The target is a MaoC/PaaZ C-terminal domain-containing protein from Fredinandcohnia.

Target sequence: MQWSEFEIDQELKPLVKPPIEKVHLVQYAGASGDFNLIHTDEETAKNAGLPGVIAHGMLSVGYIGQLLTNLAGNKGFVSNLNVRFTGMVFPGDVVTCRAKVVAKDEVNRTVVFKISSETPEKQVITGDATITFYHE

Starting minibinder sequence: DEDAEALDFNLEGGGGGKFRMRFTREQFKKFLAALDFSDDDDLEAILFGALFKEFFEDDDEDDEEMERKFEKVKRRFDRFLKNQ

Here is the predicted structure of the unmutated complex.
Amino acid sequence: MQWSEFEIDQELKPLVKPPIEKVHLVQYAGASGDFNLIHTDEETAKNAGLPGVIAHGMLSVGYIGQLLTNLAGNKGFVSNLNVRFTGMVFPGDVVTCRAKVVAKDEVNRTVVFKISSETPEKQVITGDATITFYHE
Amino acid sequence: DEDAEALDFNLEGGGGGKFRMRFTREQFKKFLAALDFSDDDDLEAILFGALFKEFFEDDDEDDEEMERKFEKVKRRFDRFLKNQ
């Protein structure tokens, strides 16, 4: 989308991911180098007080990355991202990522979004992101 | 629950359950050029997450450090491809 197409308070089309599978958690561990066993070993997760293994928090930020890059297209780039983790994701959960326009700056050609991700039961990520747009 | 991220955060090994990142145009273009999985949305998301994690741990960095981190994640990611 172009800078001029965003409106304050606009809610963008959400990104809905397929249910998370344990194989995705193993793949993320490999790609990221984060081999904390709470993500891949059920006994370790249960001994830590969890009901089972959990997804890496940064995998959910990867989904936010997909949403923002799709919004920017070839017209801009993600220039800033701030997130806070508010919940855990378990295998089988469907993560939905959302963005709402909260500010625009014509001089710097930025759009600021309030962003979130959620499962049907809870919010997982909240935060904000900025896309800086190229000149049209 | 306002402190839900504190529980997840302790298990992620971080100190606040928060992170921030900044990119220049050129840095983000290099980052996107490394994403050669346009036909596999799940692997793309995994790569985004891994790259963001690598960049999250530092403030603004010079171009040399950015290239090093980029190559590190790319090597891990290429190992994925070779195992298909």
């Amino acid at each position: 989308m172009q800078w001029s197409e965003f409106e304050i308070d606009q809610e963008l089309k959400p990104l809905v991911k397929p249910p998370i599978e344990k194989v995705h958690l193993v793949q993320y561990a490999g790609a990221s180098g984060d081999f904390n066993l709470i993500h891949t070993d059920e006994e370790t997760a249960k001994n830590a007080g969890l009901p089972g293994v959990i997804a890496h928090g940064m995998l959910s930020v990867g989904y936010i990355g997909q949403l923002l890059t799709n919004l920017a297209g070839n017209k801009g780039f993600v220039s800033n991202l701030n997130v806070r983790f508010t919940g855990m994701v378990f295998p089988g959960d469907v993560v939905t990522c959302r963005a709402k326009v909260v500010a625009k700056d014509e001089v710097n050609r930025t759009v600021v979004f309030k962003i979130s991700s959620e499962t049907p039961e809870k919010q997982v990520i909240t935060g904000d992101a900025t896309i800086t747009f190229y000149h049209e | 629950d306002e402190d839900a991220e504190a529980l997840d955060f302790n298990l992620e090994g971080g100190g606040g359950g928060k992170f921030r990142m900044r990119f220049t145009r050129e840095q983000f273009k290099k980052f996107l050029a490394a994403l050669d999985f346009s036909d596999d949305d799940d692997l793309e998301a995994i790569l985004f997450g891994a790259l963001f994690k690598e960049f999250f741990e530092d403030d603004d960095e010079d171009d040399e450090e950015m290239e090093r981190k980029f190559e590190k994640v790319k090597r891990r990611f290429d190992r994925f491809l070779k195992n298909q």

All structures and binding effects described here were predicted by computation, not measured.

## Variant 1: Helix 2

Arg25Pro/Phe28Tyr was predicted to stabilize the complex and became the baseline. Pro25 still lay against target Phe77 but gave up the arginine's contact with target Tyr134. Tyr28 preserved the aromatic packing on target Phe77 and Val78 and added a hydrogen bond to target Thr69. That bond, or proline's stiffening of the backbone, may have helped, but neither change was tested alone.

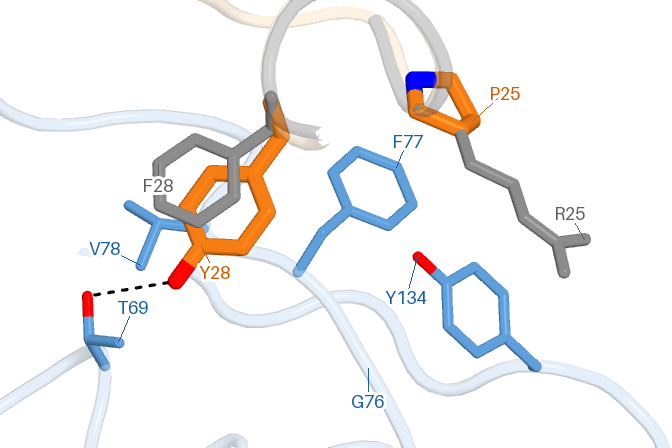
Phe28Tyr and Arg25Pro near target Thr69, Phe77, Val78 and Tyr134, with old side chains gray, new ones orange and target residues blue. In every panel, a dashed line is a polar contact in that particular model; only those that persist from model to model count as bonds in the text.

## Variant 2: Helices 3 and 4

With Asp42Gln/Phe80Ala, predicted binding was improved, and both changes were carried forward. Asp42 had formed a salt bridge with target Lys17. The longer, neutral glutamine lost it but stayed against target His24 and reached target Tyr63, both packing and hydrogen bonding there. Ala80 touched target Gly30 but, unlike phenylalanine, not Gln27. Elsewhere, binder Tyr28 traded its hydrogen bond to target Thr69 for packing. The new link to Tyr63 was a plausible, though not isolated, source of the gain.

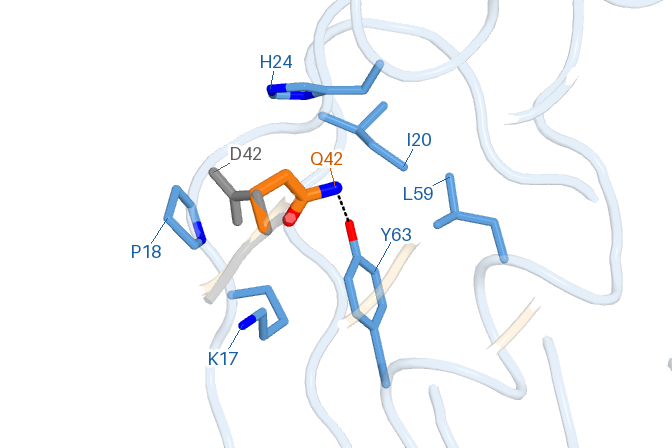
Asp42Gln with target Lys17, His24 and Tyr63.

## Variant 3: Position 41

Asp41Phe, in helix 3, was predicted to be deleterious and was dropped. In the baseline, the aspartate side chain made a salt bridge with target Lys17 and a hydrogen bond to target Gln66. Phenylalanine could make neither, and only the backbone bond to Gln66 survived. A hydrophobic ring probably suited these polar neighbors poorly.

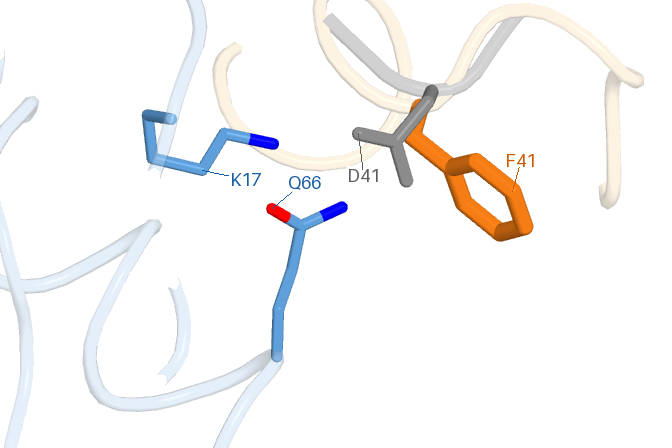
Asp41Phe with target Lys17 and Gln66.

## Variant 4: Strand 1 and helix 3

Lys18Thr/Glu54Ala outperformed the baseline in silico and replaced it. Lys18 had placed a positive charge beside target Arg84. Threonine, which is well suited to strands, kept the packing without that repulsion. New backbone hydrogen bonds also joined binder Gly16 to target Phe85 and binder Glu12 to target Gly57. Position 54 had no lasting target contact before or after, so charge relief seemed the likelier explanation, although alanine may have helped by favoring the helix.

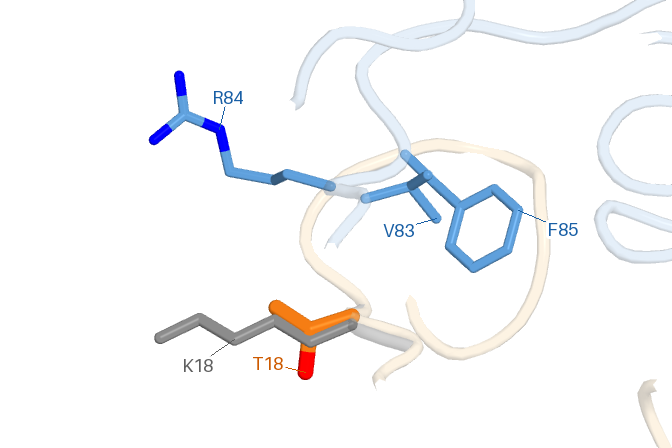
Lys18Thr with target Val83, Arg84 and Phe85.

## Variant 5: Position 48

Phe48Thr was predicted to be beneficial and joined the baseline. From helix 3, the phenylalanine had spread across target Gly62, Gly65, Gln66 and Thr69, whereas threonine touched only the glycines. Meanwhile, binder Phe31 came to rest on target Thr69 and binder Leu81 on target Gln27, though binder Phe52 lost target Met58. Glycines leave a helix surface open to close approach, and the smaller side chain may have let the binder settle against it.

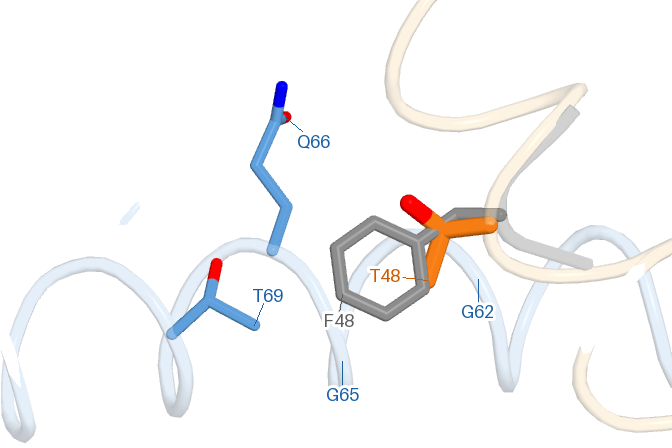
Phe48Thr with target Gly62, Gly65, Gln66 and Thr69.

## Variant 6: The loop and strand 1

Leu11Ser/Gly17Ser left predicted binding unchanged and was not kept. Loop position 11 had no persistent target contact as either residue. Ser17 made the same backbone hydrogen bond to target Phe85 as glycine had, an interaction that needs no particular side chain.

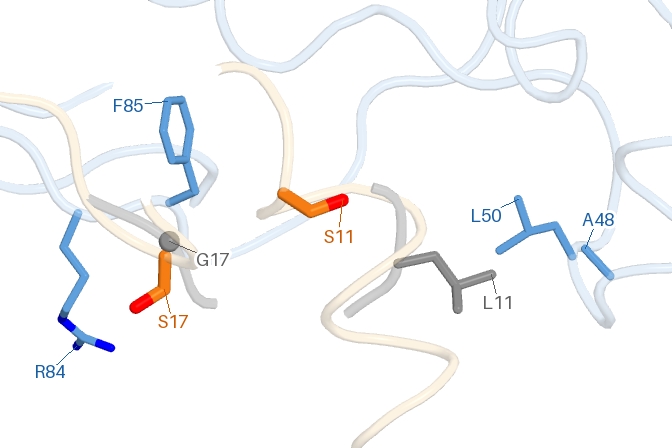
Gly17Ser and Leu11Ser with target Ala48, Leu50, Arg84 and Phe85.

## Variant 7: Position 76

Arg76Phe was predicted to destabilize the complex, so arginine stayed. Reaching from helix 4, it had hydrogen bonded to the backbone of target Ala31 and Ser32 while lying against Ala31 and Gly33. Phenylalanine packed on target Gly30 and Ala31 but had no donor to offer. Backbone carbonyls at the end of a helix welcome a positively charged donor, which probably explained the preference.

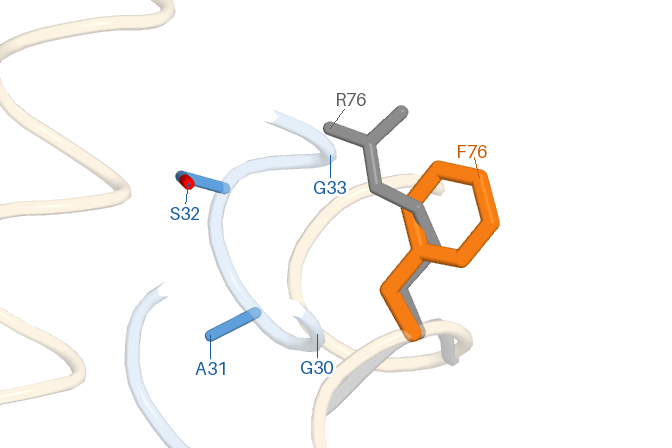
Arg76Phe with target Gly30, Ala31, Ser32 and Gly33.

## Variant 8: Helices 2 and 3

Phe31Leu/Lys53Phe underperformed in silico and was discarded. Leucine failed to maintain the contact of Phe31 with target Thr69. Phe53 leaned on target Met58 as lysine had, while binder Arg76 lost touch with target Gly33. Either the lost packing or the replacement of a flexible, charged side chain by a bulky ring could have been responsible.

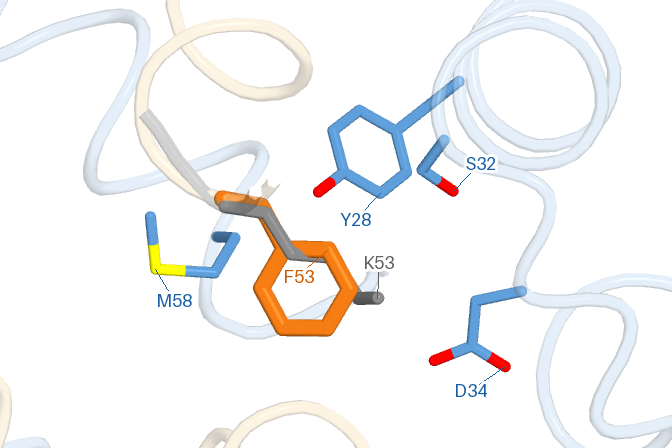
Lys53Phe with target Tyr28, Ser32, Asp34 and Met58.

## Variant 9: Position 12

Glu12Gln was predicted to be neutral, and the baseline stood. The glutamate had sat near the like charge of target Asp34, while glutamine only grazed target Ala55 and Gly57. Removing the repulsion brought no evident gain, perhaps because a flexible loop could already accommodate it.

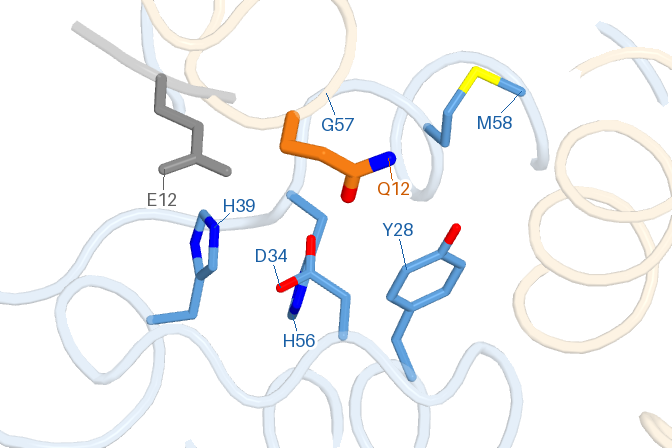
Glu12Gln near target Asp34, His56 and Gly57, with the old binder laid onto the new pose.

## Variant 10: Positions 42 and 77

For Gln42Asn/Phe77Trp, predicted binding was reduced, and neither change was adopted. Asparagine, a methylene shorter than glutamine, hydrogen bonded to target His24 but no longer reached target Tyr63. In helix 4, Trp77 met target Ala31 as phenylalanine had, yet binder Ala80 and Leu81 lost their contacts with target Gly30 and Gln27. The shorter amide, the larger ring or both may have loosened the fit.

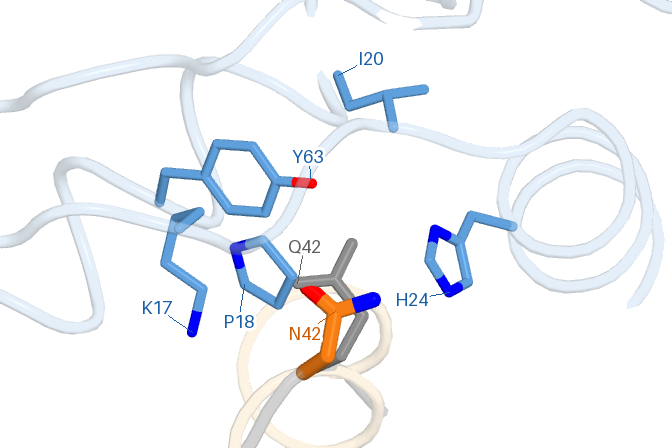
Gln42Asn with target Lys17, His24 and Tyr63.

## Variant 11: Position 10

Asn10Gln made no appreciable difference to predicted binding and was set aside. This loop asparagine had merely brushed target Phe85 and Gly87, and glutamine found no regular partner, so little seemed to be at stake.

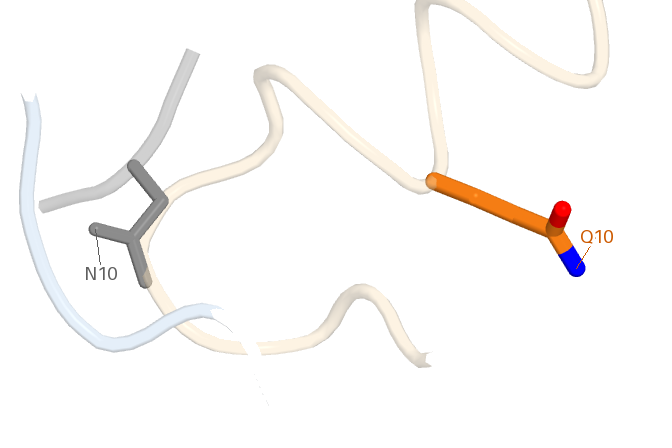
Asn10Gln, with the old binder laid onto the new pose and no target residue close enough to draw.

## Variant 12: Helix 1 and strand 1

Phe9Leu/Phe19Met performed on a par with the baseline in silico and was not retained. Position 9 went from no stable contact to a glancing one with target Phe85. Met19 filled the same hydrophobic patch as phenylalanine, formed by target Met58, Val61, Leu81, Val83 and Phe85, and kept the backbone pairing with Val83. The patch apparently accepted a large nonpolar side chain with or without a ring.

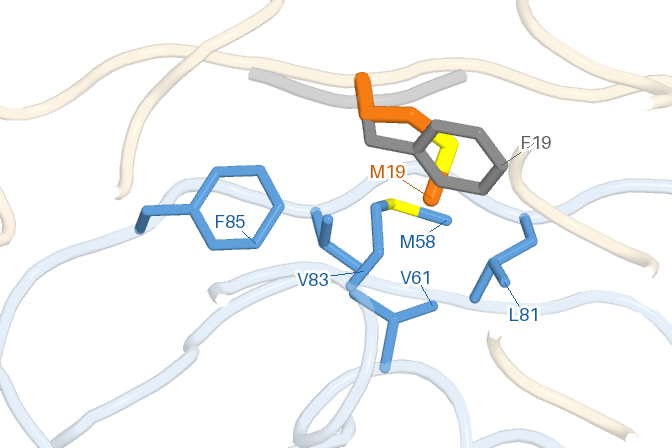
Phe19Met with target Met58, Val61, Leu81, Val83 and Phe85.

## Variant 13: The C-terminus

Gln84Phe was predicted to be neutral, so glutamine remained. The binder's terminal residue switched its packing from target Val23 to Val26, and binder Leu11 gained a backbone hydrogen bond to target Gly57. Exchanging one peripheral contact for another seemed to matter little.

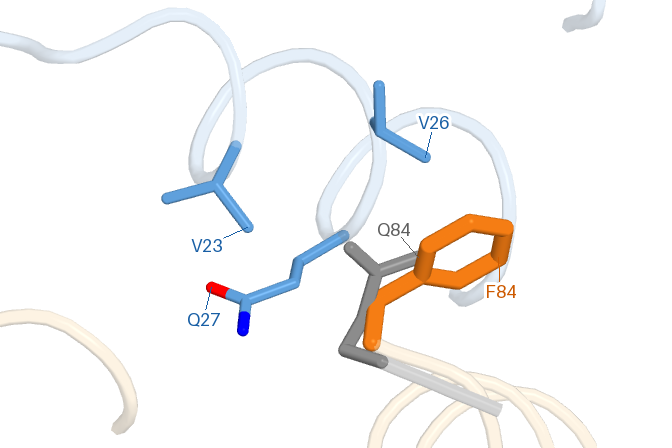
Gln84Phe with target Val23, Val26 and Gln27.

## Variant 14: Helix 3

Asp41His/Lys53Val was predicted to be deleterious, leaving the baseline in place. In this baseline Asp41 held target Gln66 only through a backbone hydrogen bond, which histidine preserved. Val53 still touched target Met58. The contacts therefore did not explain the result, though the lost charges or valine's poor helix propensity might have contributed.

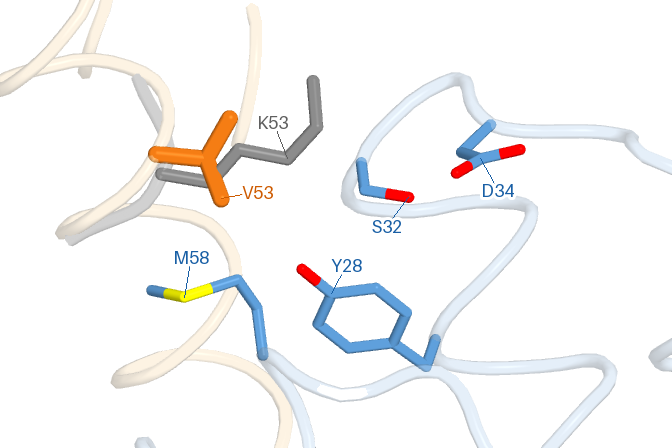
Lys53Val with target Tyr28, Ser32, Asp34 and Met58.

## Variant 15: Strand 1 and helix 4

Met21Phe/Ala80Gly was predicted to destabilize the complex and was not taken forward. Phe21 reproduced methionine's packing and backbone pairing with target Leu81. Gly80, lacking alanine's methyl group, lost target Gly30, and the neighboring binder Leu81 came away from target Gln27. Glycine may have weakened helix 4, although crowding by Phe21 could not be excluded.

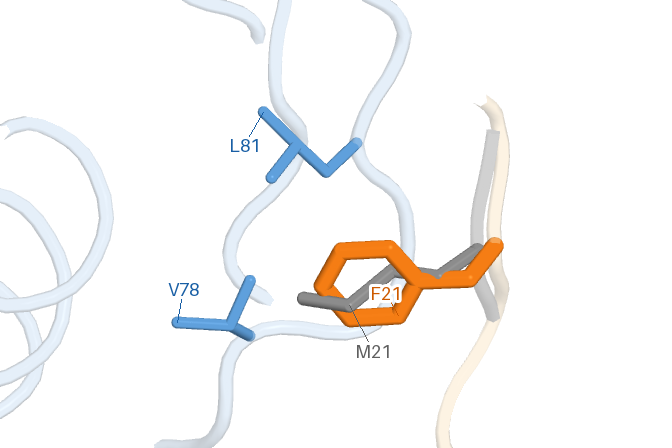
Met21Phe with target Val78 and Leu81.

## Variant 16: Position 23

With Phe23Met, predicted binding was essentially unchanged, and phenylalanine was kept. Methionine gave up the packing on target Val78 but maintained the backbone hydrogen bond to target Ser79. At this end of strand 1, the pairing appeared to matter more than the side chain.

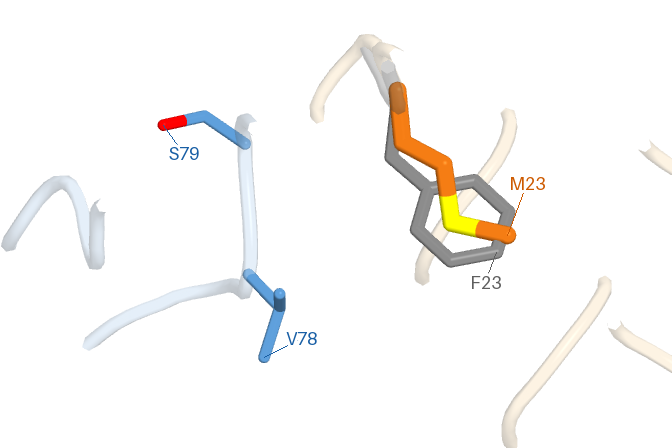
Phe23Met with target Val78 and Ser79.

## The resulting design

The best design was variant 5, carrying Lys18Thr/Arg25Pro/Phe28Tyr/Asp42Gln/Phe48Thr/Glu54Ala/Phe80Ala. It far outperformed the starting design in silico, and its interface was modelled with confidence.

Final sequence: DEDAEALDFNLEGGGGGTFRMRFTPEQYKKFLAALDFSDDDQLEAILTGALFKAFFEDDDEDDEEMERKFEKVKRRFDRALKNQ

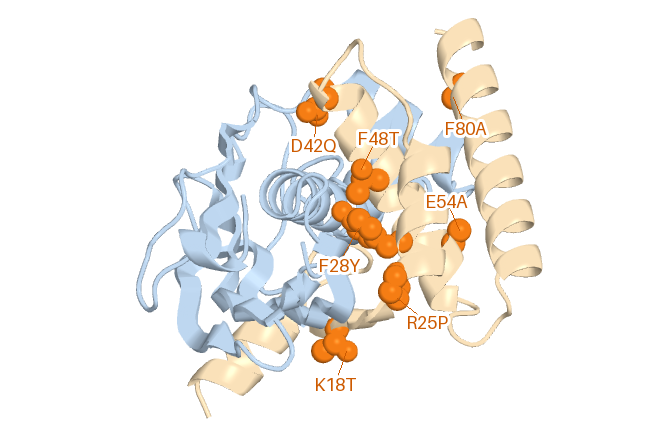
The whole final complex, with the target pale blue, the binder pale orange and side chains that differ from the start as orange spheres.

## What the target wants

The predictions favor a binder strand, at positions 16 to 23, that pairs with the backbone of target Ser79, Leu81, Val83 and Phe85. Binder position 19 suits a large hydrophobic residue, phenylalanine or methionine, over target Met58 and Val61, while position 18 appears to prefer a neutral residue beside target Arg84. In helix 2, the best design sets Pro25, Tyr28 and Phe31 against the surface formed by target Thr69, Phe77 and Val78.

In helix 3, the models favor a small side chain at binder position 48 against target Gly62 and Gly65, aspartate at 41 near target Gln66, and a glutamine at 42 long enough to reach target Tyr63. Binder Ile46, Ala50 and Phe52 supply further packing but were never varied. In helix 4, the predictions favor arginine at 76 for the backbone of target Ala31 and Ser32, with alanine at 80 against target Gly30.

The clearest predicted liabilities are phenylalanines at binder positions 41, 48 and 76. Replacing Lys53 with a hydrophobic residue, shortening Gln42 and placing glycine at 80 also look unfavorable, though each was tested only alongside another change. Changes in the loop at positions 10 to 12 and at the C-terminus had little effect on predicted binding.